# Designing a minibinder against a GNAT family acetyltransferase

The target is a GNAT family acetyltransferase from Gammaproteobacteria.

Target sequence: MTVKLISAQVSGRGIVENLFRYYLYDMAVFMGWRVNKNGEYDVNLSLLDEYWSEPDNHPYLIQYQGEIAGFSLLRRYPDEESNYDIGQFFVLRKFEGKGVGREAFKQSVALYPGPWLTRVLHENKSALGFWLKVIAELTDGDFQHQTEVDVDLPMHFIRYQSVAAET

Starting binder: MSRKRRRKRKRVEKLKRLLEESFEFIAGMDLPQGKFWLWLLVDENKRKIKRFDDPELVKLFKEFLKRVREKFKKKQ

Predicted starting complex, target first:
């Protein structure tokens, strides 16, 4: 497998920020977003600051065969700090159907064994299908899935174990 | 002012600034984008919000949510 996670701590932030704009483009499809008067999706990149300032936050670039393919922004889950969560996750569309997202997910959670949370916007049915599939594969179906409203947005909450489910 | 009260005042002022900047950003968006960015703002600050042990911080955050939700209501 030629998928690698590359630390984005210092020199990689600008790359993540550029990719984040493409991430917004992909999300606009299922979220129904409009561009502004200049044809752009508005963004506030300062909301990502904690990935580069908090010691328990771990920003990664996803690399496939030496090419930048996306990002995996990992962090301690604030509501339950014994858990990690995938705060933001994105694979460029060019790499769809190649197992890049699946492998990047597996490598991400293997870095920090233990309990994990993945949240999915209710409107993002494609992402829900992806996450349920890869988490079920990782855990042999041993995960909890519920829906609830998180800050006025319907969200899927998926809780599972990394490595503990593999043993 | 005591050391504890200086720390509380500084936390309050920092939250006020974040919330005002965020309101300006979110209020200018169409409704679906505004809802996503509100979620992201809260999500990225959940650790701080969960730890609100000062009623003033809770009040500031609740008033911010009310302002944003009123804006969203006008856009529906």
């Amino acid at each position: 497998m030629t998928v690698k996670l590359i630390s984005a701590q210092v020199s990689g932030r600008g790359i993540v920020e550029n990719l984040f704009r493409y991430y917004l483009y992909d999300m606009a499809v299922f979220m129904g977003w409009r561009v502004n008067k200049n044809g752009e999706y508005d963004v506030n990149l300062s909301l990502l600051d904690e990935y580069w300032s908090e010691p328990d936050n771990h920003p990664y670039l996803i690399q496939y065969q030496g090419e930048i393919a996306g990002f995996s922004l990992l962090r301690r889950y604030p509501d339950e700090e014994s858990n990690y969560d995938i705060g933001q996750f994105f694979v460029l569309r060019k790499f769809e159907g190649k197992g890049v997202g699946r492998e990047a997910f597996k490598q991400s959670v293997a870095l920090y064994p233990g309990p994990w949370l993945t949240r999915v916007l209710h409107e993002n049915k494609s992402a829900l299908g992806f996450w349920l599939k890869v988490i079920a594969e990782l855990t042999d179906g041993d995960f909890q899935h519920q829906t609830e409203v998180d800050v006025d947005l319907p969200m899927h909450f998926i809780r599972y174990q990394s490595v503990a489910a593999e043993t | 002012m005591s050391r504890k009260r200086r720390r509380k005042r500084k936390r309050v002022e920092k939250l006020k600034r974040l919330l005002e900047e965020s309101f300006e950003f979110i209020a200018g968006m169409d409704l679906p984008q505004g809802k996503f960015w509100l979620w992201l703002l809260v999500d990225e600050n959940k650790r701080k919000i969960k730890r609100f042990d000062d009623p003033e911080l809770v009040k500031l955050f609740k008033e911010f949510l009310k302002r944003v939700r009123e804006k969203f209501k006008k856009k529906q």

All structures and binding outcomes here are computed predictions rather than measurements.

## 1. Lys46Glu and Arg69Lys

Lys46, in the binder's second helix, forms salt bridges with target Asp79 and Asp150, while Arg69, in the third, pairs with target Asp152. Following Lys46Glu and Arg69Lys, the target is predicted to be bound less well than by the starting design, which remains the current lead. Glu46 keeps no stable contact, and Lys69 touches Asp152 without a salt bridge. Placing an acid among acids may contribute.

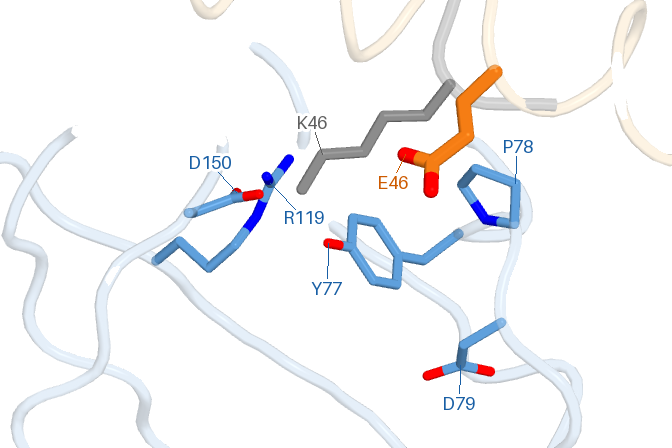
Lys46Glu (old side chain gray, new orange) near target Asp79, Arg119 and Asp150 (blue). Here and below, any dashes link polar atoms that lie close in one sampled model; the text counts only contacts that most of the models share.

## 2. Trp37His and Asp43Tyr

In the second helix, Trp37 lies against target Leu24, Val43, Asn44 and Leu47, and Asp43 pairs with target Arg75 and Arg119. With Trp37His and Asp43Tyr, predicted binding appears greatly diminished. The variant cannot be placed reliably, so contacts cannot show which change is responsible.

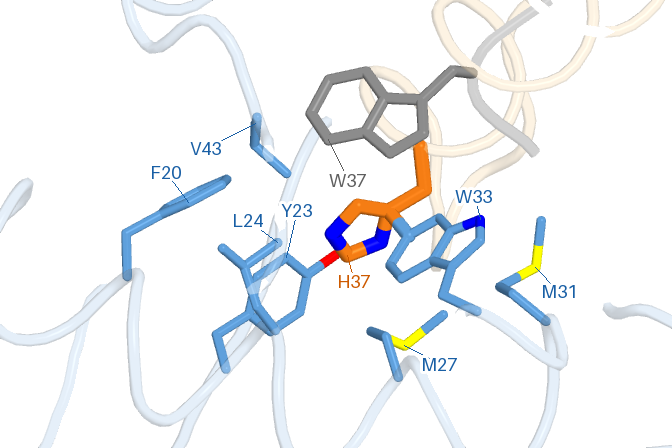
Trp37His near target Leu24, Met27 and Val43.

## 3. Asp30Glu

The binder's loop residue Asp30 holds target Arg34 through a salt bridge and a hydrogen bond to its backbone. Asp30Glu is predicted to be detrimental. The salt bridge survives, but both this hydrogen bond and one from binder Gln33 disappear, suggesting that the longer acid fits less well.

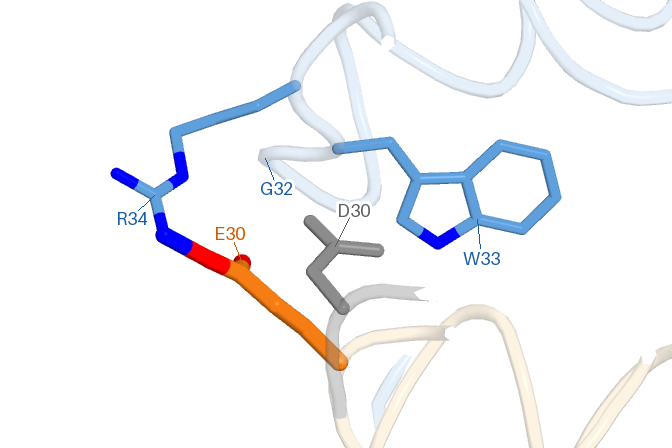
Asp30Glu beside target Trp33 and Arg34.

## 4. Leu38Val

Leu38, in the second helix, rests against target Val151. Carrying Leu38Val, the binder is expected to attach much less firmly. No dependable binding position emerges. Valine may be too short to reach Val151, and its branching is less suited to a helix.

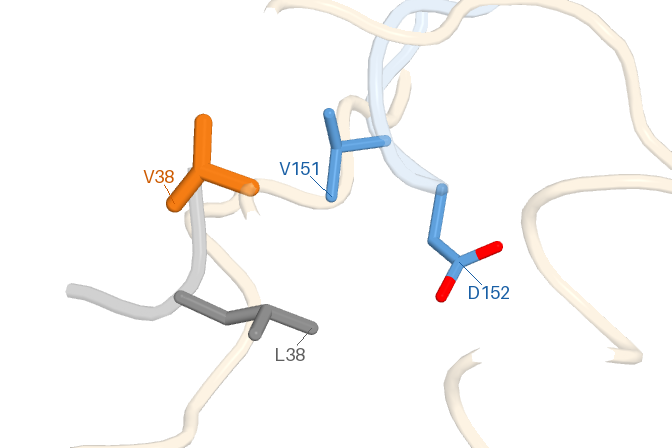
Leu38Val, laid onto the earlier design's pose, near target Val151 and Asp152.

## 5. Asp43Leu and Arg47Gln

Asp43 pairs with target Arg75 and Arg119, and Arg47, one turn along, with target Glu50 and Glu81. For Asp43Leu with Arg47Gln, predicted binding is up, and this variant becomes the current lead. Leu43 meets target Tyr77, Pro78 and Val151, while Gln47 only grazes the surface. Nonpolar burial may outweigh the lost salt bridges, although neither change is tested alone.

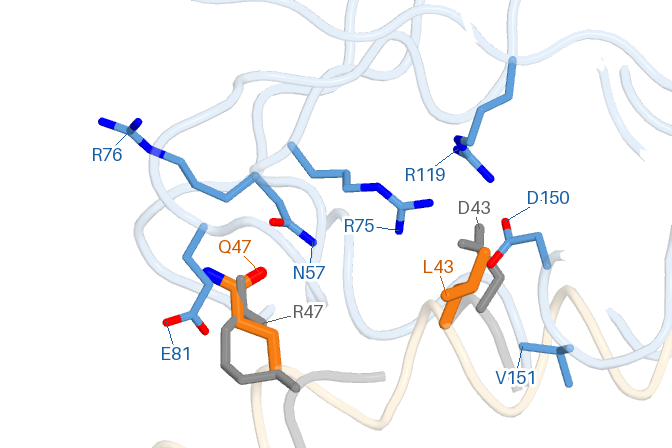
Asp43Leu and Arg47Gln near target Asn57, Arg75, Glu81 and Val151.

## 6. Leu38Asn, Trp39Lys and Leu43Asn

Binder Leu38, Trp39 and Leu43 all touch target Val151. Trp39 also covers target Leu153 and Met155 and hydrogen-bonds to Asp150. Carrying Leu38Asn, Trp39Lys and Leu43Asn, the binder is severely impaired in predicted binding relative to the current lead. Its placement becomes uncertain, plausibly because these polar replacements together strip away a hydrophobic surface.

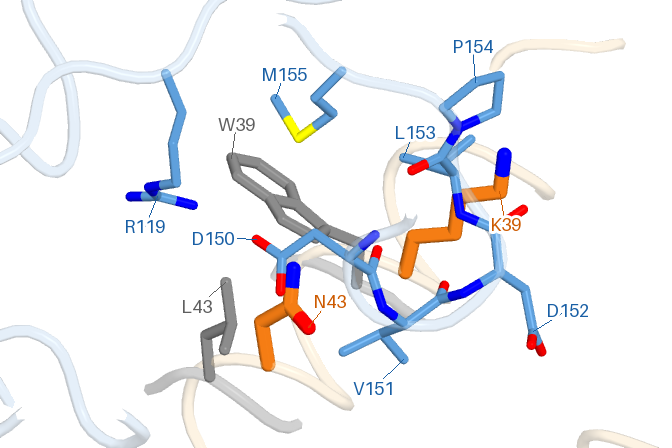
Trp39Lys and Leu43Asn, laid onto the earlier design's pose, near target Asp150, Val151 and Met155.

## 7. Glu44Ser

Glu44, in the second helix, hydrogen-bonds to target Tyr51 and pairs with Arg75. Following Glu44Ser, the target is predicted to be bound better, and the change is kept. Ser44 makes only slight contacts, but binder Leu40 regains its contact with target Leu47. A small, neutral residue may let the helix settle while removing a charge near target Glu50.

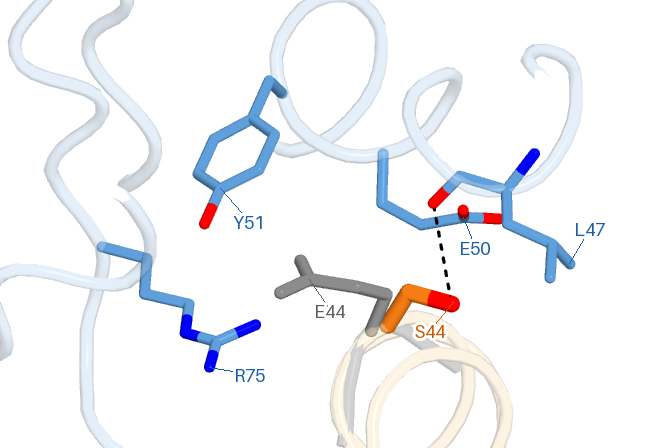
Glu44Ser among target Leu47, Glu50, Tyr51 and Arg75.

## 8. Phe36His

Phe36, early in the second helix, nestles against target Leu24, Met27 and Trp33. With Phe36His, modelled binding appears diminished. His36 hydrogen-bonds to the backbone of target Met31 and finds other neighbours, but leaves Leu24 and Met27. This hydrophobic site probably prefers a nonpolar ring.

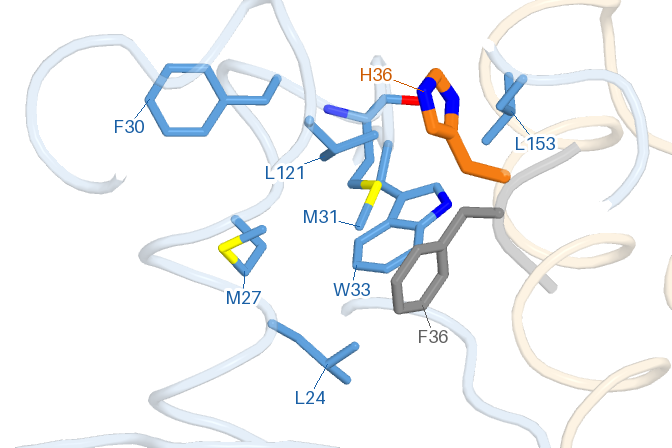
Phe36His among target Leu24, Met27, Met31 and Trp33.

## 9. Phe25Ile

Phe25, in the first helix, spans target Asp42, Val43 and Asn44. The computed verdict on Phe25Ile is unfavorable. Ile25 reaches only Asp42, suggesting that a broad ring covers this loop better than a branched chain.

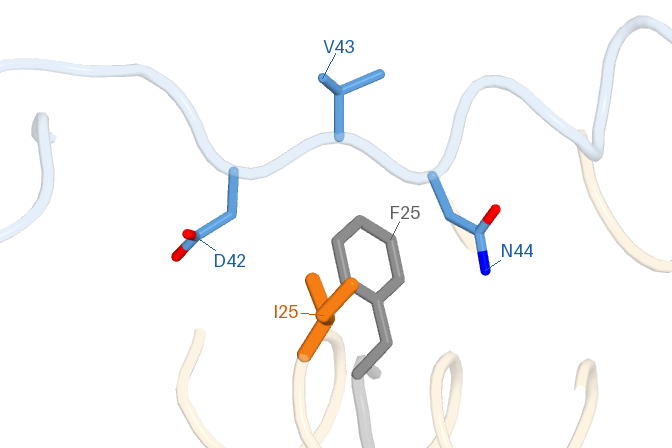
Phe25Ile against target Asp42, Val43 and Asn44.

## 10. Phe36Leu and Arg69Lys

Phe36 contacts target Leu24, Met27 and Trp33, and Arg69 pairs with target Asp152. Carrying Phe36Leu and Arg69Lys, the binder is expected to attach far less firmly. No reliable complex results. Hydrophobicity alone may not suffice at position 36, but Arg69Lys, also present in variant 1, could share the cost.

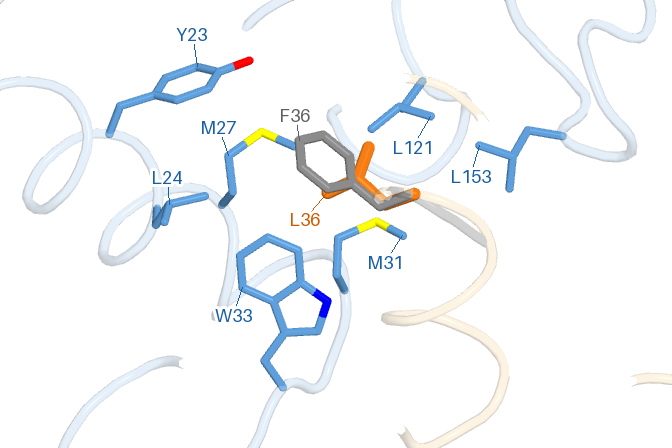
Phe36Leu near target Leu24, Met27 and Trp33.

## 11. Trp37His

Trp37 still lies against target Leu24, Val43, Asn44 and Leu47. For Trp37His alone, predicted binding is about level, and the current lead stays. His37 retains only Val43 but hydrogen-bonds to the backbone of target Asp42, as does binder Gln33, perhaps compensating for lost packing. This casts suspicion on Asp43Tyr in variant 2, though that background differs.

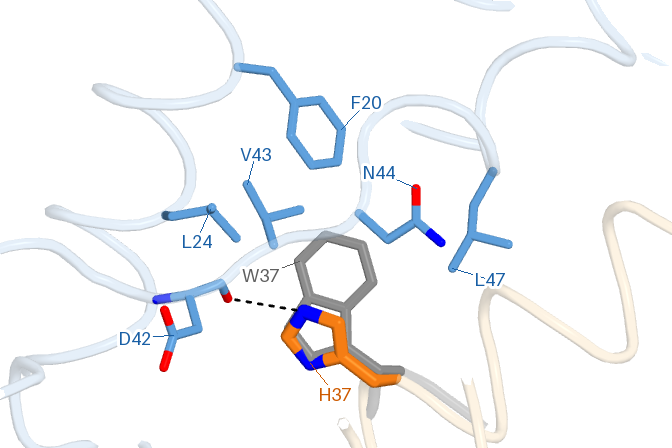
Trp37His near target Leu24, Asp42, Val43 and Leu47.

## 12. Leu18Phe, Gln33Asn and Arg69Asn

Leu18, in the first helix, brushes target Ser46 and Leu47. Gln33 touches target Trp33 and hydrogen-bonds to the Arg34 backbone, while Arg69 pairs with target Asp152. Carrying Leu18Phe, Gln33Asn and Arg69Asn, the binder is greatly impaired in predicted binding. Its position is unresolved. The shorter asparagines may miss their partners, but no single change can be blamed.

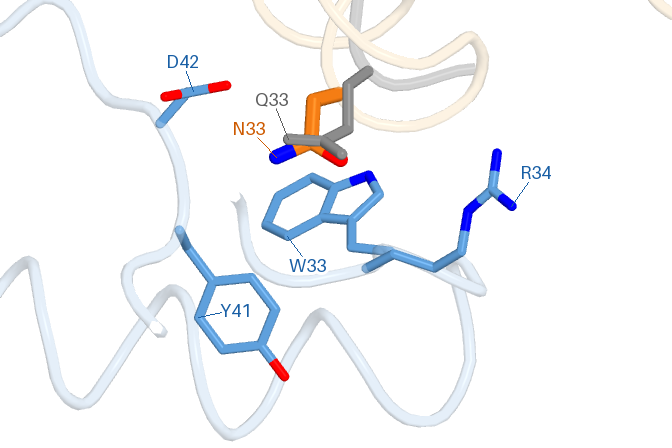
Gln33Asn near target Trp33, Arg34 and Asp42.

## 13. Ser22Gly and Lys48His

Ser22, in the first helix, lightly touches target Asn44 and Leu47, and Lys48, in the second, pairs with target Glu50. Following Ser22Gly and Lys48His, the target is predicted to be bound far less well. Gly22 has no lasting contact, and His48 meets target Glu54 instead. The lost salt bridge and glycine's tendency to loosen helices could both matter.

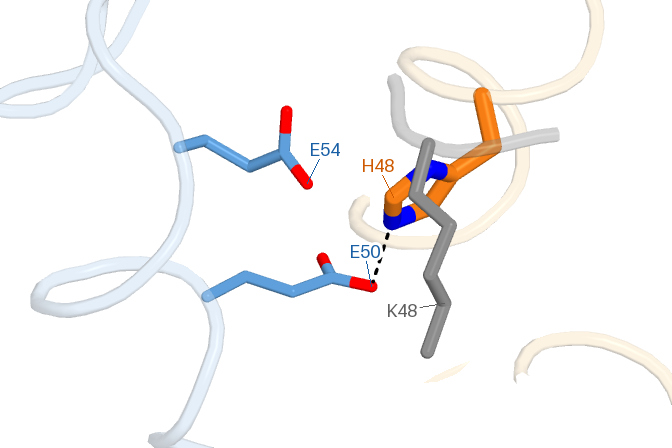
Lys48His near target Glu50 and Glu54.

## 14. Leu18Phe, Pro32Lys and Leu38Phe

These binder positions make only marginal contacts: Leu18 with target Ser46 and Leu47, Pro32 with Met31 and Trp33, and Leu38 with Val151 and Asp152. With Leu18Phe, Pro32Lys and Leu38Phe, predicted binding appears enhanced, and all three enter the current lead. Lys32 hydrogen-bonds to the backbone of target Met31, Phe38 sits against Val151, and Phe18 remains peripheral. Either new interaction could help, but their contributions are not separated.

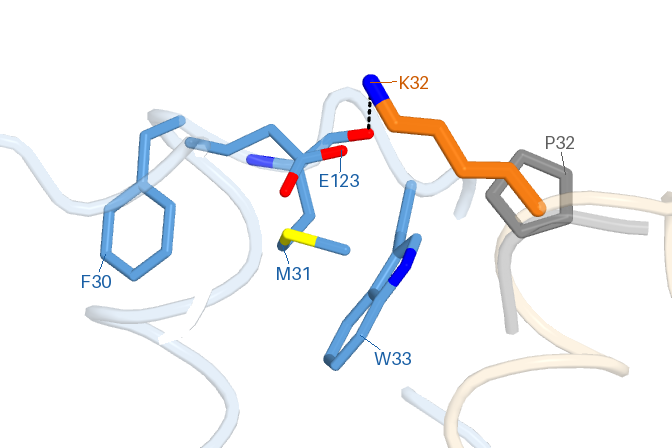
Pro32Lys near target Phe30, Met31 and Glu123.

## 15. Trp37His and Arg51Asp

Trp37 contacts target Leu24, Val43, Asn44 and Leu47, and Arg51, late in the second helix, pairs with target Glu54. Together, Trp37His and Arg51Asp are predicted to be strongly detrimental. The complex is no longer modelled with confidence. Since an earlier lead tolerates His37, repulsion between Asp51 and Glu54 is the likelier cause, though the changes may interact.

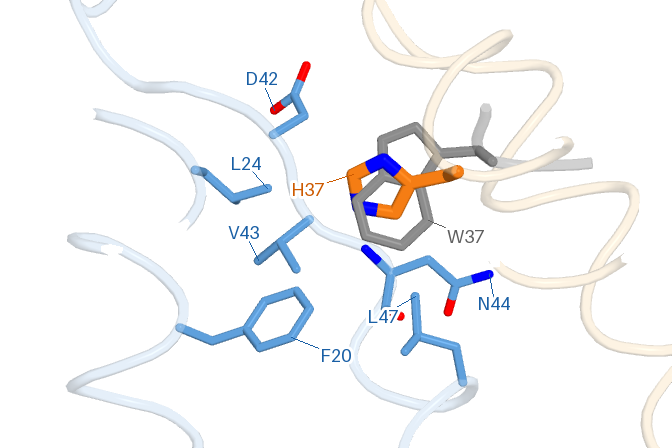
Trp37His near target Leu24, Val43, Asn44 and Leu47.

## The final design and the target's preferences

Variant 14 is the best overall, with a confidently modelled interface and far better predicted binding than the start. It carries Leu18Phe, Pro32Lys, Leu38Phe, Asp43Leu, Glu44Ser and Arg47Gln.

Final binder: MSRKRRRKRKRVEKLKRFLEESFEFIAGMDLKQGKFWFWLLVLSNKQKIKRFDDPELVKLFKEFLKRVREKFKKKQ

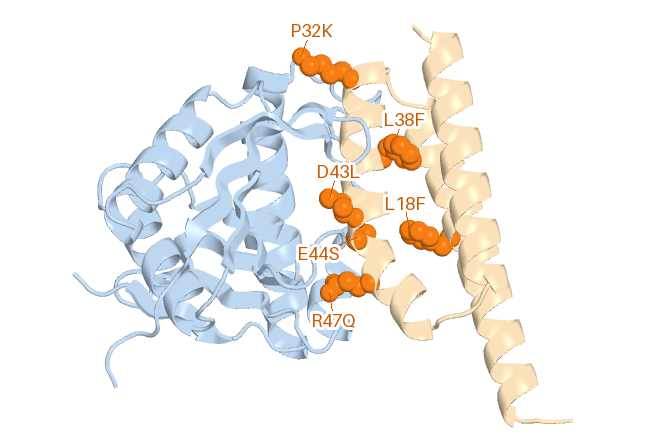
The final complex, with the target pale blue, the binder pale orange and side chains that differ from the start as orange spheres.

The predictions favor a largely hydrophobic face on the binder's second helix. Phe36 suits target Met27 and Trp33, while Phe38, Trp39 and Leu43 gather around target Val151. Position 37 accepts tryptophan or, in one background, histidine. Outside this helix, phenylalanine is preferred at position 25 and aspartate at 30.

Around this core, the predictions favor a small, neutral residue at 44 and, less certainly, lysine at 32, glutamine at 47 and basic residues at 46, 48, 51 and 69, near the target's acids. They disfavor valine at 38, histidine at 36 and isoleucine at 25. Variants with several changes also caution against polar replacements around target Val151, glycine at 22 and acids at 46 or 51.